Q: What stands out at the site on this target?

A: A phenylalanine near the start of the chain, set among methionine, valine and leucine side chains. The target is a DNA-binding helix-turn-helix protein from Bifidobacterium. All structures and binding effects here are computed predictions, with no laboratory measurement behind them.

Q: The target sequence is: MPCQDGMVPFMNRLLTRNRRRIEYSVVNTVKGGNGMEAQLMRLQDLRLEEGMSLEQLAGLSGVDHDRLAMFENNPETVRNMHLDTACQIAKALHCNVLELHPDEGWRGGIHCAESGLRDIRRTRGYTQSELSEMTGIPQPNISWFETGYRSTSGMRLDTARRLSEALQCDPTDFLKEAYRRYEFKCCI

The starting minibinder is: MSELERAREKLRLIEQIEKLYKKLSKSFDPEIKRRFDAVVKEVMKGPGSPEYREAKREFERYAKRRLSKSIVEEFRRLFELIEKLLQ

Computed backbone of the complex, before any changes:
């Protein structure tokens, strides 16, 4: 719908995205949940909704054109995308990082007041071992993310999805404050 | 409740949001419009985000100075519908 009186363009995007998300939910329900048939190309859909070429998205996100093409054509690579890369793309597309994940089940962005994996886990009352059992993520990996031996910015998107679901938070809650407020210095 | 019934409920929310937005947009001045667009931009990242909550709070503070109490309450209802849609 063209906006005639000085536009609120994000309202149209909000409604269009949510209609599409409802459509995908219905399709996945009808298909019976076969994993291969249930995978949808969400990155391309989001990019096309914004009216962007791959080159434009690369410029805005700072993510290489060939990597973006790989993500659009190979949904499995999206599951393994680093969280910081996912944040760059999601910011350029005005969406939540979980919308990039090829599996359905969009939950909306639930955020918590705490920041960092350790504080969030402890507030929920889970041990590292319990969180490991809930998510399938090895306990040593959880410990390494909490102590900083592994950066959470390099956490794989699917790992971040599993942790955020179990802890009822957003993947960006695992990042340092700078990442939560980051604005990539994309060229204009 | 089936997944199809949930989908129908969300479609009804979209219709309610569209109707209320259309009503409220007739009363936009340029600054209210800009600030509202900024709030919607942030809610698209998730209704629980600190950025959304801050933008919504600032919008409401500004709107209380410029708009009638009844119109401010209509904006609050619009945000509640959007938040429910995004759950």
């Amino acid at each position: 719908m063209p906006c005639q009186d000085g536009m609120v363009p994000f309202m149209n995007r909000l409604l269009t995205r949510n209609r599409r998300r409802i459509e995908y939910s219905v399709v996945n329900t009808v298909k019976g949940g076969n994993g291969m048939e249930a995978q949808l190309m969400r990155l391309q859909d989001l990019r096309l909704e914004e009216g962007m070429s791959l080159e434009q998205l690369a410029g805005l996100s700072g993510v290489d054109h060939d990597r973006l093409a790989m993500f659009e054509n190979n949904p499995e690579t999206v599951r393994n995308m680093h969280l910081d890369t996912a944040c760059q793309i999601a910011k350029a597309l005005h969406c939540n990082v979980l919308e990039l994940h090829p599996d359905e089940g969009w939950r909306g962005g639930i955020h918590c007041a705490e920041s960092g994996l350790r504080d969030i886990r402890r507030t929920r009352g889970y041990t590292q071992s319990e969180l490991s059992e809930m998510t399938g993520i090895p306990q040593p990996n959880i410990s390494w993310f909490e102590t900083g031996y592994r950066s959470t910015s390099g956490m794989r998107l699917d790992t971040a999805r599993r942790l955020s679901e179990a802890l009822q938070c957003d993947p960006t809650d695992f990042l340092k404050e700078a990442y939560r407020r980051y604005e990539f210095k994309c060229c204009i | 409740m089936s997944e199809l019934e949930r989908a129908r409920e969300k479609l009804r929310l979209i219709e309610q949001i569209e109707k209320l937005y259309k009503k409220l947009s007739k009363s936009f001045d340029p600054e209210i419009k800009r600030r509202f667009d900024a709030v919607v931009k942030e809610v698209m990242k998730g209704p629980g985000s600190p950025e959304y909550r801050e933008a919504k709070r600032e919008f409401e503070r500004y709107a209380k100075r410029r708009l009638s109490k009844s119109i401010v309450e209509e904006f609050r209802r619009l945000f509640e519908l959007i938040e429910k849609l995004l759950q």

How do they meet?

A: Binder helix 2 covers target Val8, Phe10, Met11 and Leu14, helix 1 runs along target Leu15 to Thr29, and helix 4 touches target Leu14 and Asn18. Each round makes substitutions in the best binder so far, called the reference.

Q: What happens with phenylalanine 36 to methionine, proline 50 to leucine and leucine 85 to isoleucine?

A: Predicted affinity decreases sharply, and no reliable complex emerges. Binder Phe36 covers target Val8 and Met11, and binder Leu85 meets target Asn18. Losing the aromatic ring may loosen the packing, but the three effects cannot be separated.

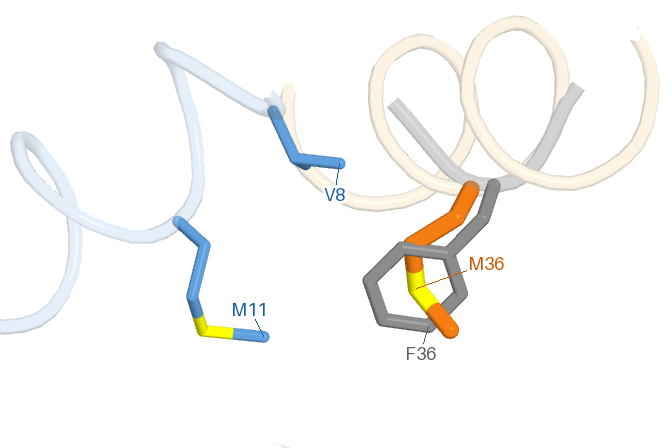
Phenylalanine 36 to methionine, overlaid near target Val8 and Met11, with the old side chain gray, the new orange and the target blue. Throughout, dashed lines are the polar contacts of just the one model drawn; the description keeps to bonds found in a majority of the models.

Q: And lysine 33 to alanine, aspartate 37 to asparagine, lysine 41 to alanine and valine 43 to alanine?

A: This comes out ahead in the prediction and becomes the reference. All four lie in helix 2. Binder Asn37 keeps the hydrogen bond to the target's Phe10 backbone, while the trimmed lysines largely give up target Val8 and His94. Helix 1 gains contacts with target Met11 and Trp106. Less charge beside a greasy patch may help.

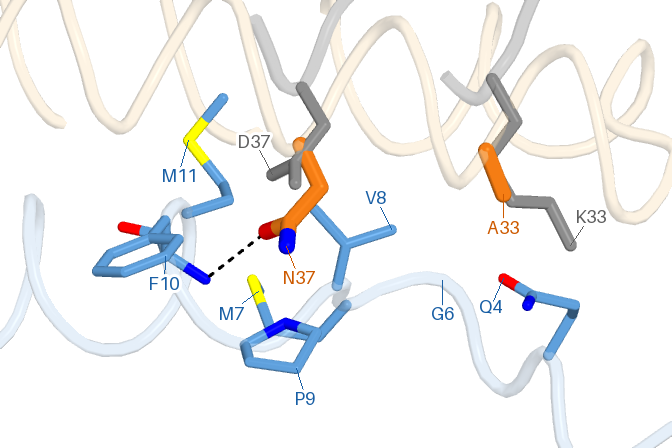
Aspartate 37 to asparagine and lysine 33 to alanine, near target Val8 and Phe10.

Q: Arginine 6 to aspartate, isoleucine 17 to tyrosine, alanine 43 to glutamine and methionine 44 to lysine?

A: The variant falls far behind, with no dependable predicted placement. In the reference, binder Met44 lies against target Phe10, Arg13, Leu14 and Arg17. Lysine would put positive charge among hydrophobic groups and arginines, one plausible cause.

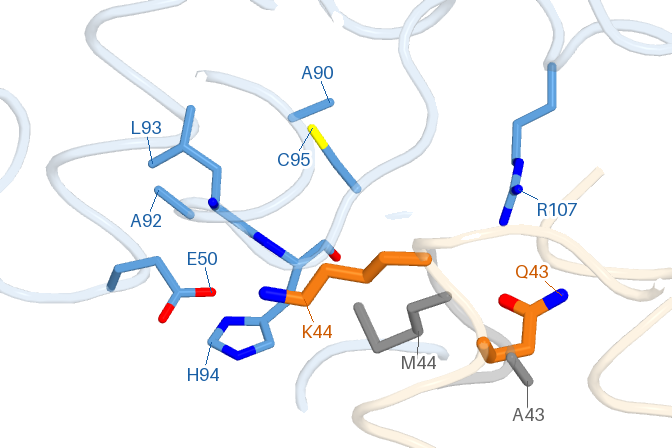
Methionine 44 to lysine and alanine 43 to glutamine, overlaid near target His94 and Cys95.

Q: Isoleucine 82 to aspartate alone?

A: Predicted affinity decreases steeply, and the binding arrangement becomes uncertain. This helix 4 isoleucine rests on target Leu14, where a carboxylate would probably be costly to bury.

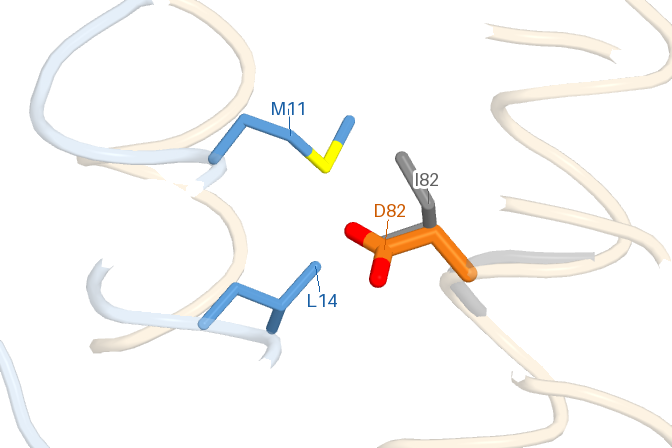
Isoleucine 82 to aspartate, overlaid near target Met11 and Leu14.

Q: Alanine 43 to leucine, serine 49 to threonine and leucine 85 to glutamine?

A: They come out far behind, without a convincing predicted complex. Of the three original residues, only binder Leu85 has a firm contact, with target Asn18. Glutamine may pack less well there.

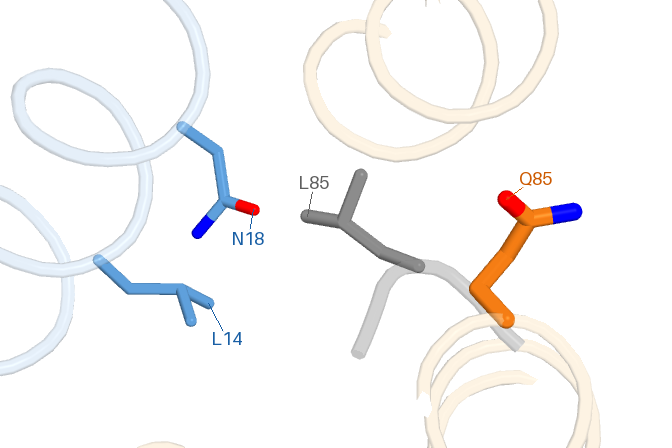
Leucine 85 to glutamine, overlaid near target Leu14 and Asn18.

Q: Arginine 6 to asparagine, lysine 10 to leucine and asparagine 37 to methionine?

A: Predicted affinity decreases greatly, leaving no trustworthy structure. Binder Arg6 and Lys10 both touch target Trp106 in the reference, and methionine's side chain cannot replace the hydrogen bond to the target's Phe10 backbone. Either disturbance could matter.

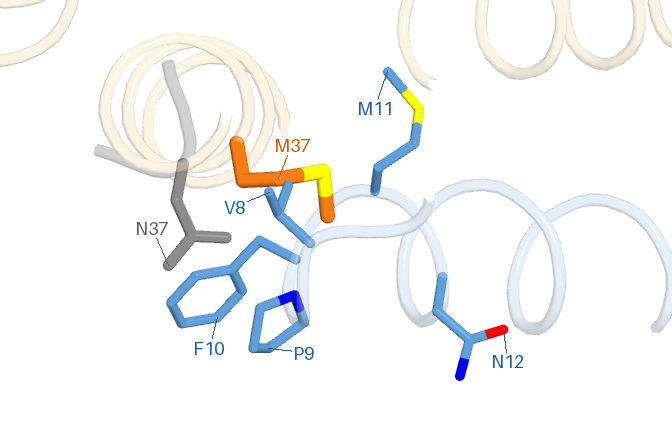
Asparagine 37 to methionine, overlaid near target Val8 and Phe10.

Q: Isoleucine 17 to methionine, asparagine 37 to arginine and valine 40 to methionine?

A: The prediction puts this far behind and finds no clear docking. All three positions face the target's Val8 to Leu14 stretch, which longer side chains may crowd.

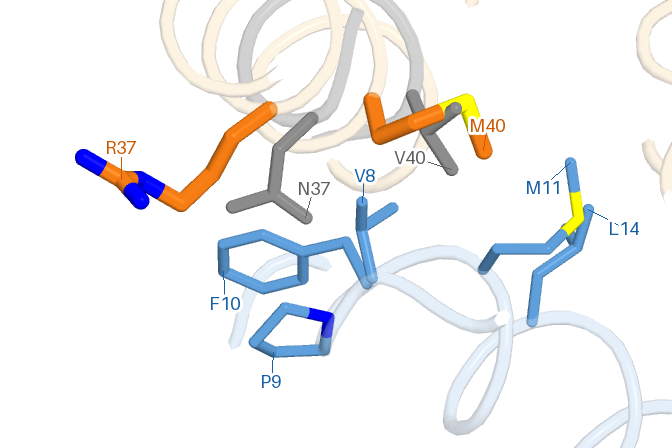
Asparagine 37 to arginine and valine 40 to methionine, overlaid near target Phe10 and Met11.

Q: Arginine 6 to lysine, glutamate 18 to aspartate and asparagine 37 to tyrosine?

A: There is a large decrease in predicted affinity, with no settled arrangement. Shortening binder Glu18 may strain its salt bridge to target Arg19, and tyrosine is probably too bulky for asparagine's place against the target backbone.

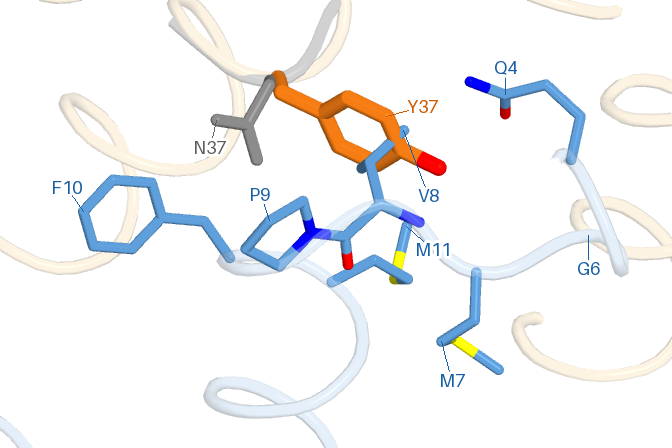
Asparagine 37 to tyrosine, overlaid near target Val8, Pro9 and Phe10.

Q: Leucine 11 to isoleucine, phenylalanine 28 to tyrosine, lysine 45 to tyrosine and leucine 85 to methionine?

A: Predicted affinity is essentially unchanged, so the reference stays. Binder Tyr45 adds target Lys91, and binder Met85 adds target Leu14. However, binder Tyr28 leaves target Val8, and several contacts with target Trp106 disappear. Gains and losses may cancel.

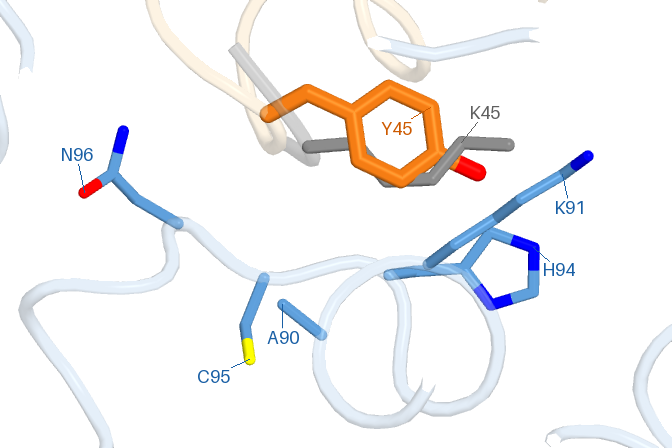
Lysine 45 to tyrosine, near target Lys91, His94 and Asn96.

Q: Alanine 41 to methionine, glutamate 51 to leucine and leucine 85 to phenylalanine?

A: This lands far behind in the prediction, with the placement unresolved. Binder Ala41 sits against target Phe10 and binder Leu85 against target Asn18, so added bulk could obstruct either spot.

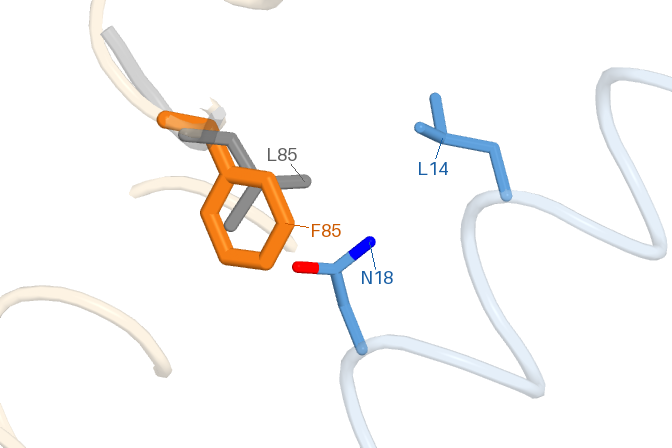
Leucine 85 to phenylalanine, overlaid near target Leu14 and Asn18.

Q: Glutamate 3 to proline, isoleucine 14 to leucine and valine 40 to isoleucine?

A: Predicted affinity increases, making this the reference. In helix 1, binder Leu14 reaches target Leu15 and Ile22 as well as Asn18 and Arg19. Binder Ile40 brings an extra carbon to target Phe10, Met11 and Leu14, and binder Ile82 shifts onto target Met11. Fuller packing may outweigh the hydrogen bond from position 3 to target Trp106, which is lost.

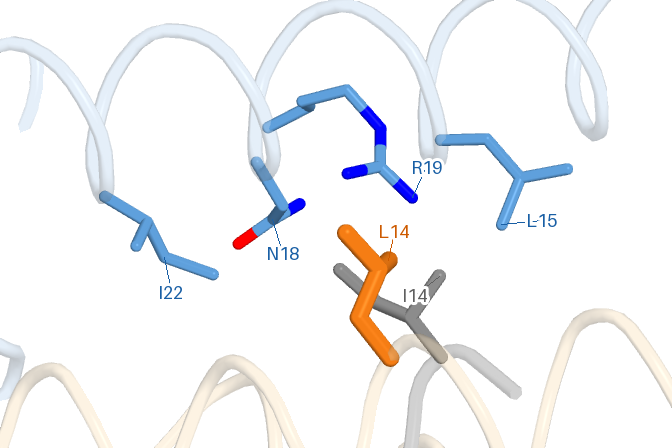
Isoleucine 14 to leucine, near target Leu15, Asn18, Arg19 and Ile22.

Q: Proline 3 to glutamate, leucine 14 to isoleucine, alanine 41 to arginine and arginine 65 to lysine?

A: The variant comes out behind in the prediction. Binder Ile14 loses target Leu15 and Ile22, and a backbone hydrogen bond to target His111 goes too. Binder Arg41 gains target His94, apparently without compensating.

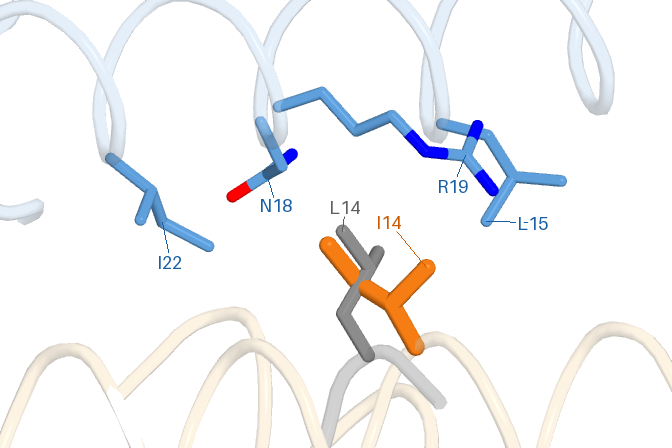
Leucine 14 to isoleucine, near target Leu15 and Ile22.

Q: Lysine 45 to isoleucine alone?

A: Predicted affinity increases, and the substitution is kept. At the end of helix 2, isoleucine retains the contact with target His94 and the backbone hydrogen bond to target Asn96, and adds target Lys91. An uncharged side chain probably sits more comfortably beside that lysine.

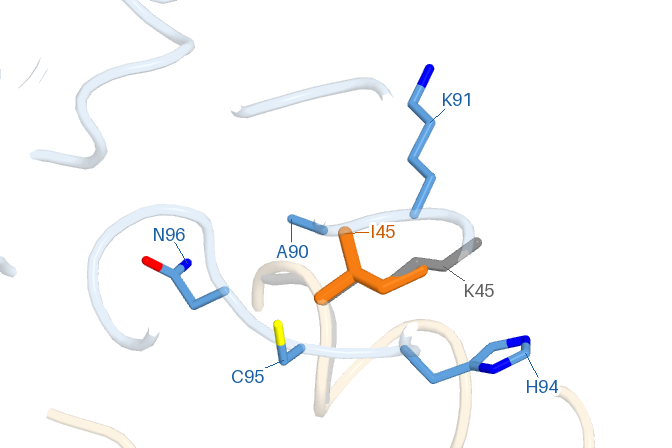
Lysine 45 to isoleucine, near target Lys91, His94 and Asn96.

Q: Arginine 6 to glutamate, proline 30 to glutamine and serine 49 to threonine?

A: Together they come out behind in the prediction. Binder Glu6 removes a like-charge pairing with target Arg107 but forms no steady contact, and binder Thr49 still meets target His111. Binder Gln30 only grazes target Met7, where proline fits closely, which may explain the loss.

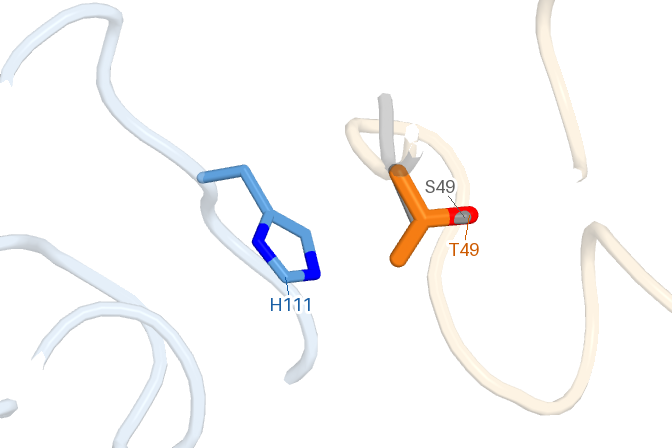
Serine 49 to threonine, near target His111.

Q: Leucine 14 to isoleucine, alanine 33 to lysine, isoleucine 40 to valine and isoleucine 45 to lysine?

A: Predicted affinity decreases sharply. All four restore starting residues. Binder Val40 loses target Leu14, binder Lys45 loses target Lys91, and binder Lys33 trades target Met7 for Val8. Binder Ile14 keeps the same partners here, so its share is unclear.

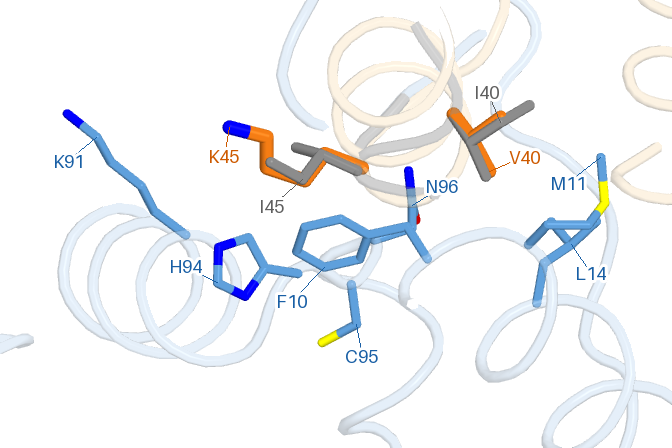
Isoleucine 45 to lysine and isoleucine 40 to valine, near target Phe10, Leu14 and Lys91.

Q: Leucine 14 to valine, tyrosine 21 to arginine and glutamate 83 to aspartate?

A: This falls behind in the prediction. Binder Val14 keeps only target Arg19, probably being too short for Leu15 and Asn18. Binder Arg21 gains a hydrogen bond to target Asn12, seemingly too little to compensate.

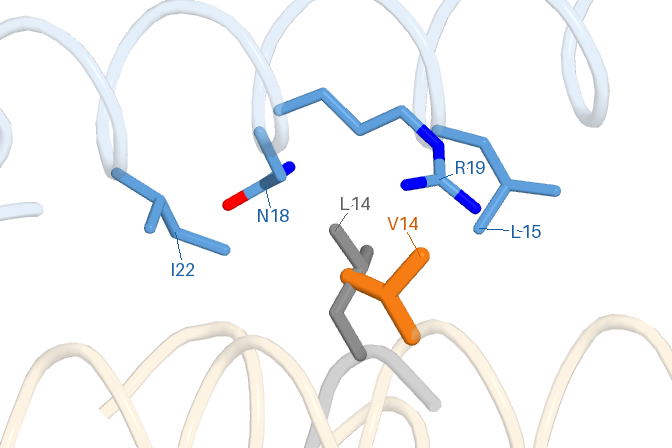
Leucine 14 to valine, near target Leu15, Asn18 and Arg19.

Q: Phenylalanine 28 to methionine, alanine 33 to glutamate, isoleucine 82 to leucine and leucine 85 to alanine?

A: Predicted affinity decreases heavily, and no credible complex remains. In the reference these positions touch target Val8, Met7, Met11 and Asn18, respectively. Charge beside Met7 or thinner helix 4 packing could contribute.

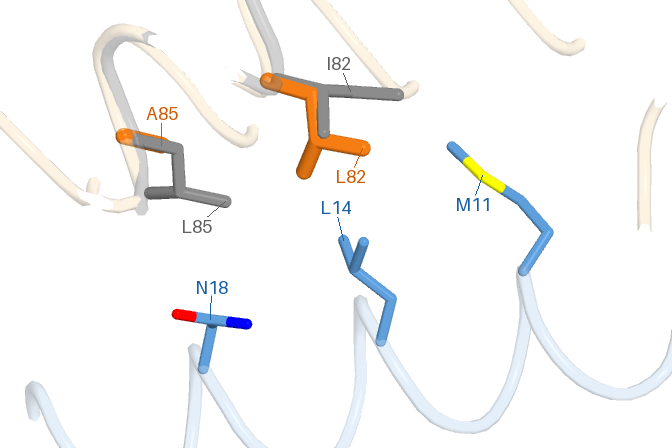
Leucine 85 to alanine and isoleucine 82 to leucine, overlaid near target Met11 and Asn18.

Q: Which design is best overall?

A: The reference made by lysine 45 to isoleucine, which is far ahead of the start in the prediction and has a confidently modelled interface. It also carries Pro3, Leu14, Ala33, Asn37, Ile40, Ala41 and Ala43.

Its sequence is: MSPLERAREKLRLLEQIEKLYKKLSKSFDPEIARRFNAVIAEAMIGPGSPEYREAKREFERYAKRRLSKSIVEEFRRLFELIEKLLQ

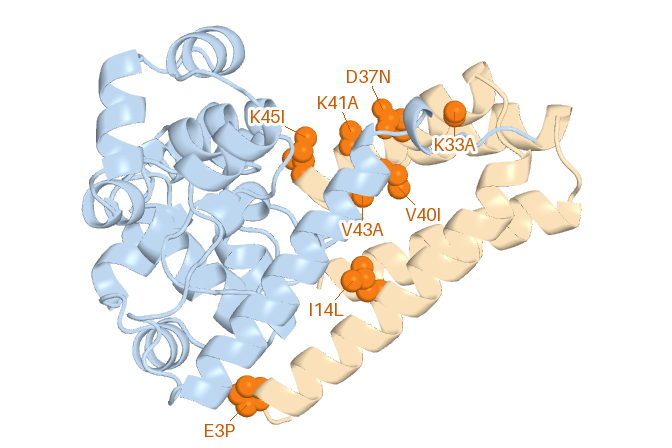
The final complex, with the target pale blue, the binder pale orange and side chains that differ from the start as orange spheres.

Q: What does this target want from a binder?

A: The predictions favor hydrophobic cover for the target's Met7 to Leu14 stretch, supplied by binder Phe36, Ile40, Met44 and Ile82, with alanines at 33 and 41. They favor a compact hydrogen-bonding residue at binder position 37, leucine at 14, glutamate at 18 facing target Arg19, isoleucine at 45 beside target Lys91, and leucine or possibly methionine at 85. They disfavor charge at 44, 45 or 82, bulk at 37 and shortening at 14. Only the substitutions to aspartate at 82 and isoleucine at 45 appear in isolation, so the other preferences are inferred from combinations.